Client: What is the target?

Consultant: A DUF1439 domain-containing protein from Pandoraea, possibly just one domain of it.

Client: Here is its sequence: MRRRRFLEIMLGGSVLTLAPLPALASPTFPFIPDHYTFSRAQVQAAVARKFPFHRAVAQVFSMDLTHPEIALQPAQNRLALTVDALISSPFMVPQTLNGTFVLVGGLAYDAATRSVVVRDPAVTQADFGPATAIYGQQIDMAANMLASQVLQNYPIYTFKPNQLTFAGVQFQPGAITVVPAGVRVEIVER

And the starting 64-residue minibinder: QSSEPLPGETPEERNMRLAMQPHAENLRIVREGEGQAAFDRMMRRVRADLGDNPELVKVFEILT

Backbone model:
Amino acid sequence: MRRRRFLEIMLGGSVLTLAPLPALASPTFPFIPDHYTFSRAQVQAAVARKFPFHRAVAQVFSMDLTHPEIALQPAQNRLALTVDALISSPFMVPQTLNGTFVLVGGLAYDAATRSVVVRDPAVTQADFGPATAIYGQQIDMAANMLASQVLQNYPIYTFKPNQLTFAGVQFQPGAITVVPAGVRVEIVER
Amino acid sequence: QSSEPLPGETPEERNMRLAMQPHAENLRIVREGEGQAAFDRMMRRVRADLGDNPELVKVFEILT
């Protein structure tokens, strides 16, 4: 009964011939948890895929970002990201600056992409040594580009449709909480 | 990639093992971060959902 019910659910799309059911070629595990927790290592790996990152603006300015490192901030319900930055401009002396940025952002669910994303990241520290005091405008421009073009809405995890559907019922992420073990995402009925 | 076939594994067994891995990883992280009681609650739900297939339950438990 239950195995027939499971197969009937998978075939319940009522495809008359039943021939086009790719689900039979790639079976799904029939379970919806009440939450997922993504480890620090999983979050680190997701963010690392964006790097190295390069951005240039009309040969006036460029930015190269490498070596991202994620830290969890459970007390604030946020993520911190430290990155190495190389800023280049023909209008600086020297024309390149090396330093680091620290950014902090929240997490949210983006239903359009089925993704847990970084939301509203802000640079909290920039350290380019003595140049920090001299080239504040160039460093601020790089910081704003990093926040807005690299991290804003950046997906740390994307759900497949079958992770949010069980027995014809639709589910969605609910509360997202940073905990010592990682990022905890509640799964709730829609 | 952990998706490489195991000795003697059929394609169907491989596909199910790959489908289980994210859920088993989730269970391990839940146990580590939230404790055994949280793990046991989620495992009870897994067993209930797989109740007609004790072989799958055993495979899943090994992965956790």

Where does it sit?

Consultant: Against a target loop running from P27 to D34 and the strand that follows, H35 to S39. Both structures and binding changes here come from computation, not laboratory measurement.

Client: Is the E25K variant predicted to bind less or more avidly than our starting baseline?

Consultant: Much less avidly. Binder E25, in helix 1, only grazes target Q42, and the lysine variant has no reliable pose. Charge reversal may matter, but that faint contact doesn't explain the loss.

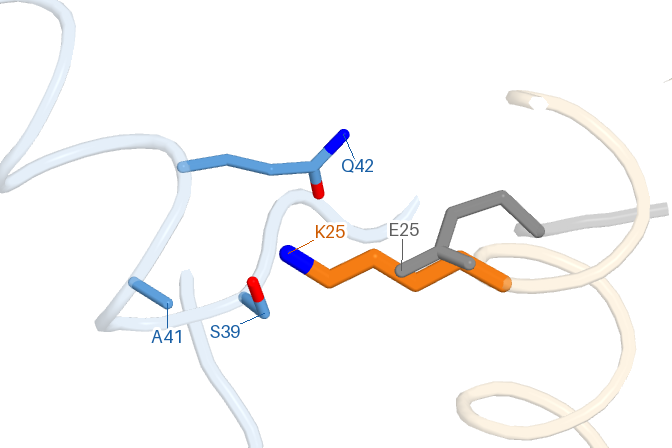
E25K on the baseline pose near target S39, A41 and Q42, with the old side chain gray, the new one orange and target residues blue. Dashes in these pictures mark polar contacts in a single prediction; the text counts only contacts that most of the models share.

Client: Should M16S go into affinity maturation?

Consultant: No; it is predicted to undermine binding. This helix 1 methionine rests against target P27 and F29. Serine leaves the placement uncertain, probably being too small and polar to cover those rings.

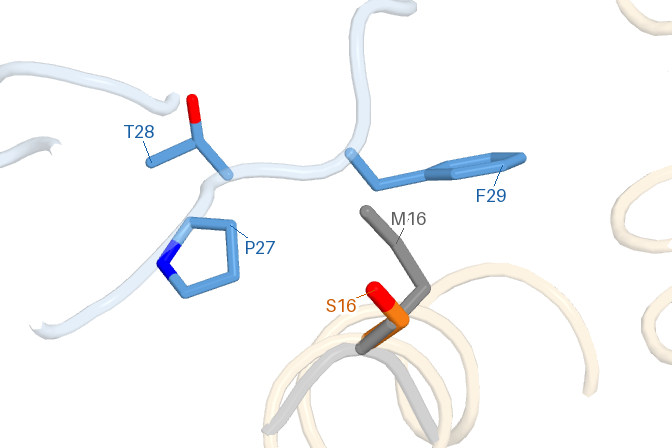
M16S on the baseline pose, with target P27, T28 and F29.

Client: With V46Y alone, would binding stay the same?

Consultant: No, it is expected to decrease. The valine, in helix 2, meets target F31. Tyrosine yields no dependable pose, which suggests crowding.

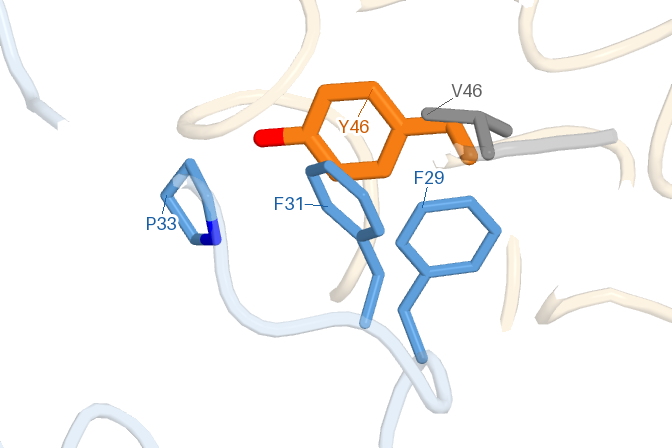
V46Y on the baseline pose, with target F29, F31 and P33.

Client: Does E34Q bind less or more avidly?

Consultant: About equally, in the prediction, so the baseline stands. Binder E34, in helix 1, hydrogen-bonds to target H35 and T37. In a different pose, glutamine keeps the H35 bond and leans on T37, so the charge seems dispensable here.

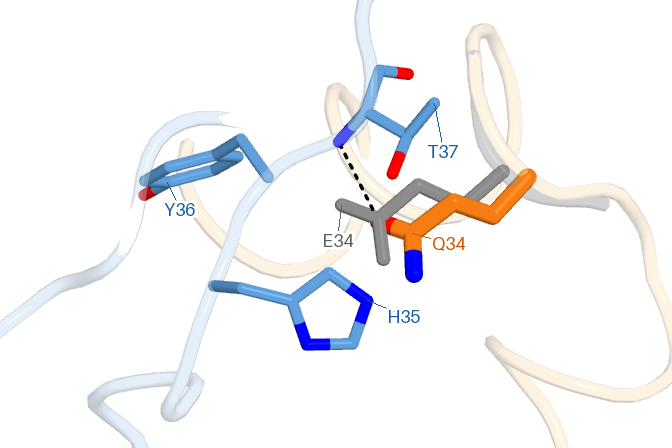
E34Q with target H35, Y36 and T37, the old binder overlaid on the new pose.

Client: Should we take V30I forward?

Consultant: Yes; it boosts predicted binding and joins the baseline. Both side chains lie against target H35 from helix 1. The pose shifts, and binder R45 leaves target P33. The extra carbon may fill space better, though the contacts offer no clear explanation.

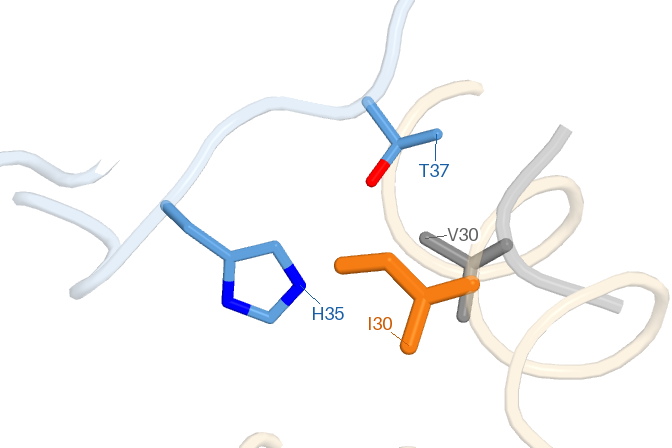
V30I with target H35 and T37.

Client: Would N26L leave binding unchanged?

Consultant: No, predicted binding falls sharply. From helix 1, N26 hydrogen-bonds to the backbone of target H35 and T37 and touches Y36. Leucine is similar in size but cannot make those bonds, which probably explains why no convincing pose emerges.

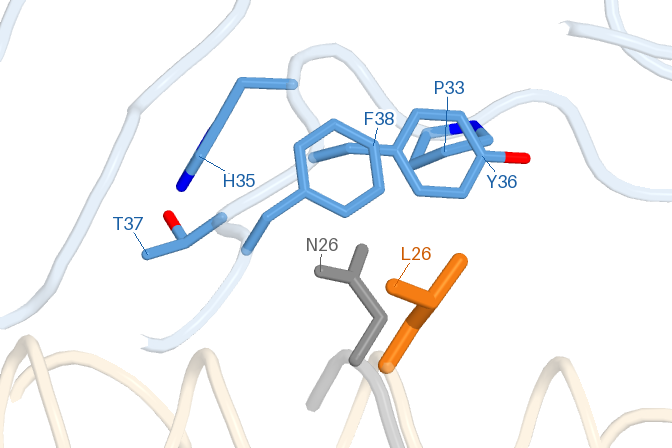
N26L on the baseline pose, with target P33 and H35 through F38.

Client: Is I29N more avid than the baseline, or less?

Consultant: It is predicted to be far more avid, and becomes the baseline. Isoleucine, in helix 1, simply rests on target T37. Asparagine keeps that contact and hydrogen-bonds to the T37 backbone and target Q42. As the pose shifts, binder P22 reaches target Q163, binder E25 meets Q42, and binder R45 forms a salt bridge with target D34. The amide apparently satisfies a strand edge that a hydrocarbon can only cover.

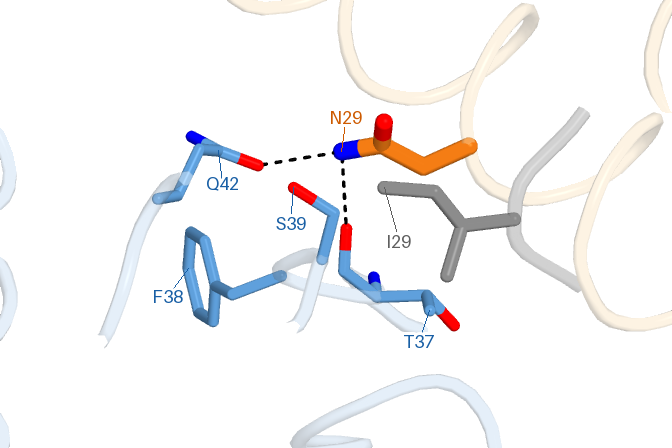
I29N with target T37, F38, S39 and Q42.

Client: Does E9I belong in the maturation round?

Consultant: It's optional; predicted binding is about the same, and we keep E9. Neither residue at this binder loop position touches the target consistently, although the pose moves and binder E25 slips off target Q42.

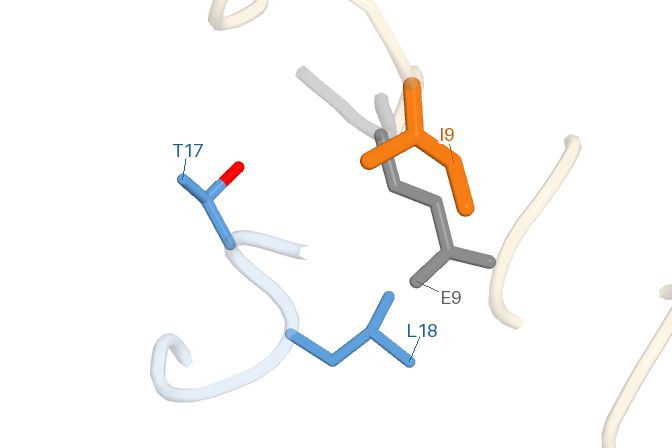
E9I with target T17 and L18, the old binder overlaid on the new pose.

Client: If E34Y+N53Q were the only difference, would binding hold?

Consultant: No, it is computed to drop steeply, with no trustworthy pose. In this baseline, binder E34 hydrogen-bonds to target H35 and T37 and pairs with target R184, while N53, in a binder loop, has no lasting contact. Tyrosine is the likelier cause, but the pair isn't separated.

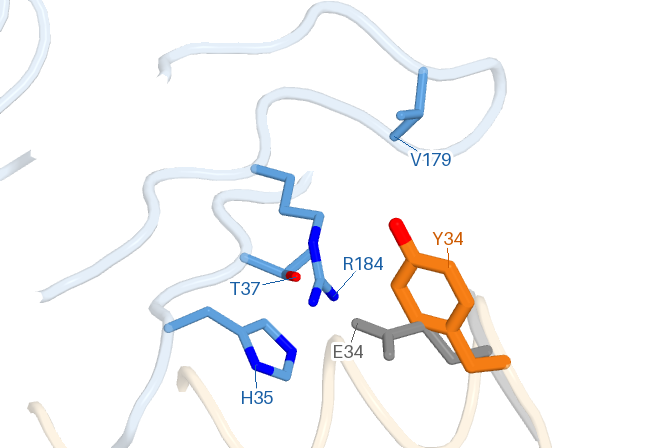
E34Y on the baseline pose, with target H35, T37, V179 and R184.

Client: Does G33L+D49S bind less or more avidly?

Consultant: More avidly, by prediction, and both enter the baseline. Glycine in helix 1 scarcely reaches target A181, whereas leucine spans target T37, F38, S39 and A181. In helix 2, serine trades aspartate's contact with target F31 for a hydrogen bond to the target P30 backbone. The shifted pose brings binder V46 onto target F29 but costs the binder's E25 contact with Q42 and E34 bond to T37. Either mutation could contribute.

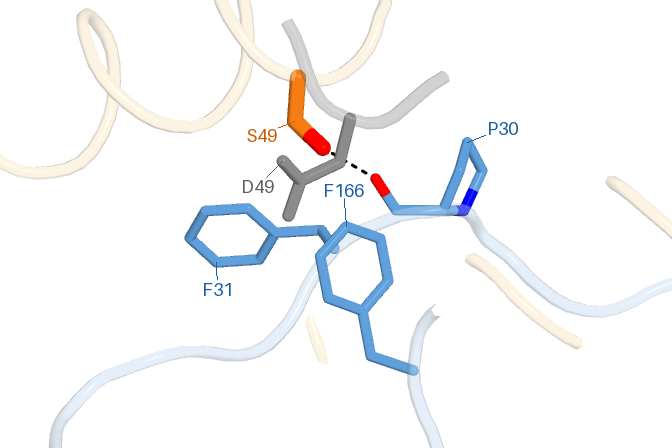
D49S with target P30, F31 and F166.

Client: Should F60P be carried into maturation?

Consultant: No; it seems to weaken modelled binding. Binder F60, in helix 3, sits against target F29, and proline has no stable contact. Binder M16 and V46 also lose F29, despite gains elsewhere. Proline probably dismantles this hydrophobic cluster and may distort the helix.

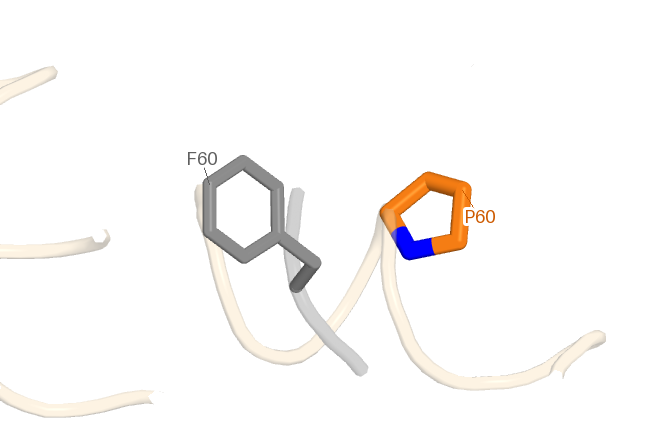
F60P, the old binder overlaid on the new pose, with no target residue near enough to draw.

Client: Would binding stay the same with H23M+E34M?

Consultant: No, a large decrease is predicted, and the placement becomes unreliable. In helix 1, H23 lies against target F29 and F31, and E34 hydrogen-bonds to target H35. The methionines remove both a ring and a polar partner, so either loss could be responsible.

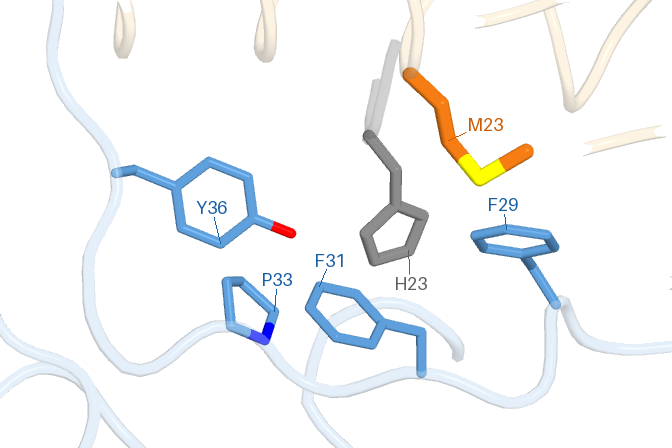
H23M on the baseline pose, with target F29, F31, P33 and Y36.

Client: How avid is V46W compared with the baseline?

Consultant: Far less, the prediction says. Like valine, tryptophan touches target F29 and F31, but the pose shifts. Despite some new contacts, binder L50 loses F29, binder L33 loses target F38, and the R45 salt bridge to target D34 breaks. As with tyrosine, the ring seems too bulky.

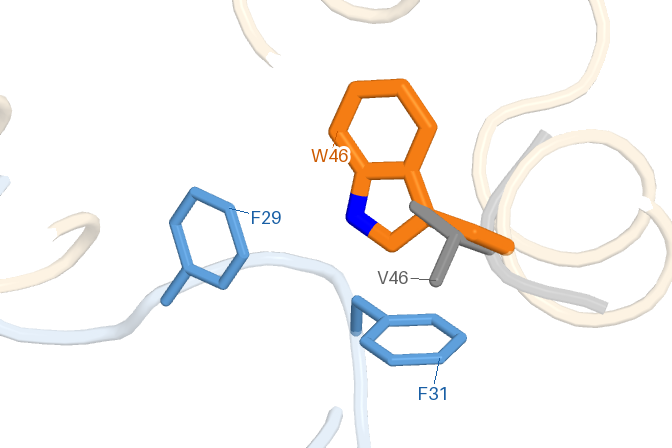
V46W with target F29 and F31, the old binder overlaid on the new pose.

Client: Should E34D+R45L go forward?

Consultant: No; it badly undermines predicted binding. The shorter aspartate hardly reaches target H35, losing that hydrogen bond. In helix 2, R45 touches target F31, bonds to the target I32 backbone and pairs with target D34; leucine merely brushes F31. Both losses plausibly hurt.

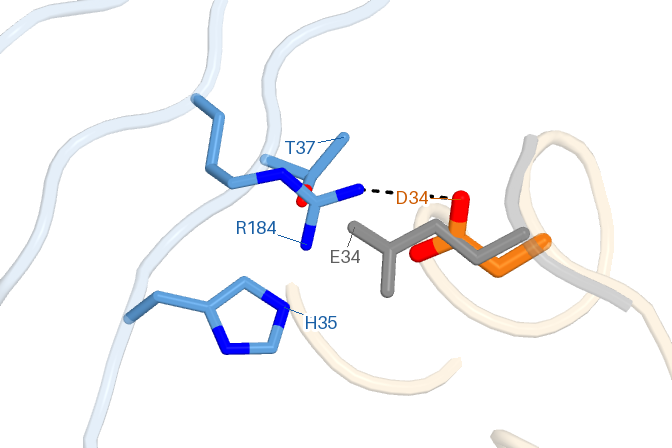
E34D with target H35, T37 and R184.

Client: Would M42K+R45Y leave binding as it is?

Consultant: No, it is expected to decrease. In helix 2, lysine takes over the salt bridge to target D34 but gives up methionine's packing against target F31 and P33. Tyrosine keeps F31 without arginine's backbone bond, and binder S49 loses its bond too. Relocating the charge apparently doesn't compensate.

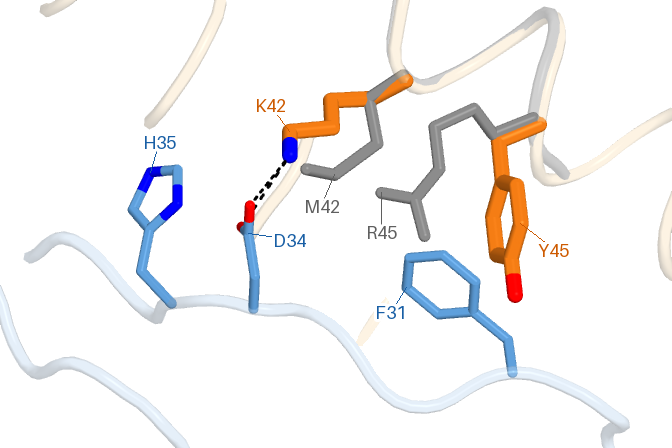
M42K+R45Y with target F31, D34 and H35, the old binder overlaid on the new pose.

Client: Is P22Q less or more avid?

Consultant: Less, as modelled. The helix 1 proline touches target Q163. Glutamine keeps that contact and adds hydrogen bonds to Q163 and target Y157, while binder L33 loses target F38. The contacts don't readily explain the decline; extra hydrogen bonds are no guarantee.

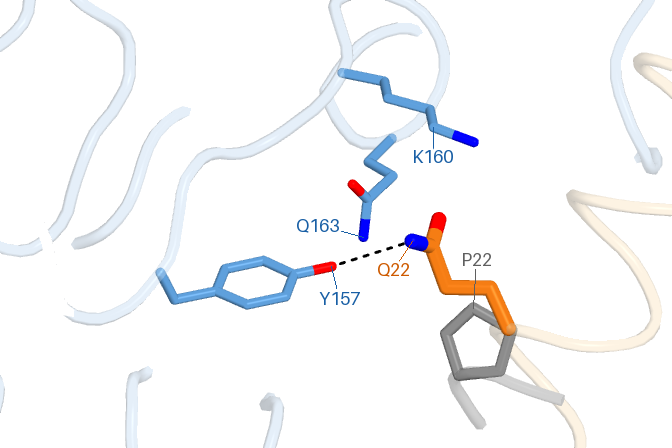
P22Q with target Y157, K160 and Q163.

Client: Should L27V+L33G go into maturation?

Consultant: No; predicted binding suffers. Both are in helix 1, where position 27 has no regular target contact with either residue. Glycine at 33 gives up the leucine's packing on the target strand and only skims target A181. That supports a role for leucine, though L27V could disturb the binder's fold.

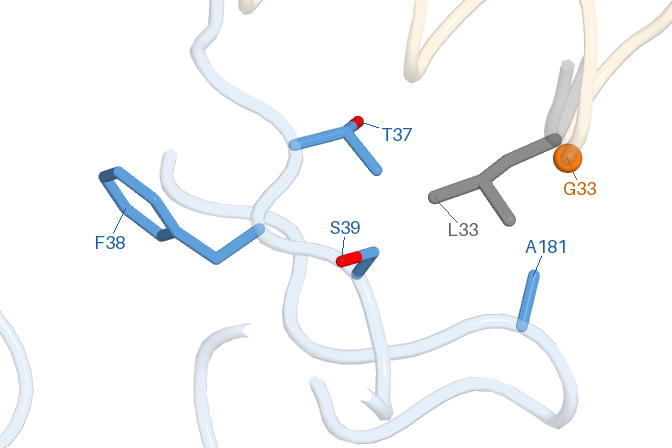
L33G with target T37, F38, S39 and A181.

Client: Which design is best overall?

Consultant: The one carrying I29N+V30I+G33L+D49S, with a confidently modelled interface and far better predicted binding than the start.

Its sequence is: QSSEPLPGETPEERNMRLAMQPHAENLRNIRELEGQAAFDRMMRRVRASLGDNPELVKVFEILT

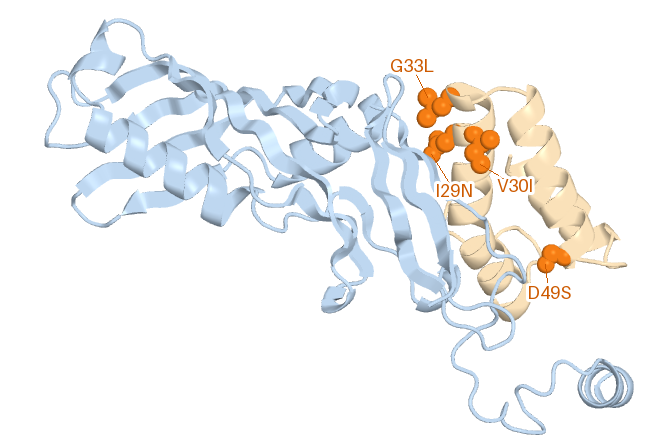
The final complex, with the target pale blue, the binder pale orange and side chains changed from the start as orange spheres.

Client: What does this target want from a binder?

Consultant: Along the target strand, the predictions favor asparagines at binder positions 26 and 29 to hydrogen-bond with the backbone, and isoleucine at 30 and probably leucine at 33 for packing. Position 34 seems to suit glutamate or glutamine, long enough to bond to target H35.

Around target F29 and F31, they favor a snug, largely hydrophobic surface from binder M16, V46 and F60, probably helped by H23 and M42. Binder R45 and S49 supply bonds to the loop's backbone, and R45 also pairs with target D34, though these were only changed in pairs.

They disfavor large aromatics at binder position 46, leucine at 26, serine at 16, proline at 60, lysine at 25 and glutamine at 22.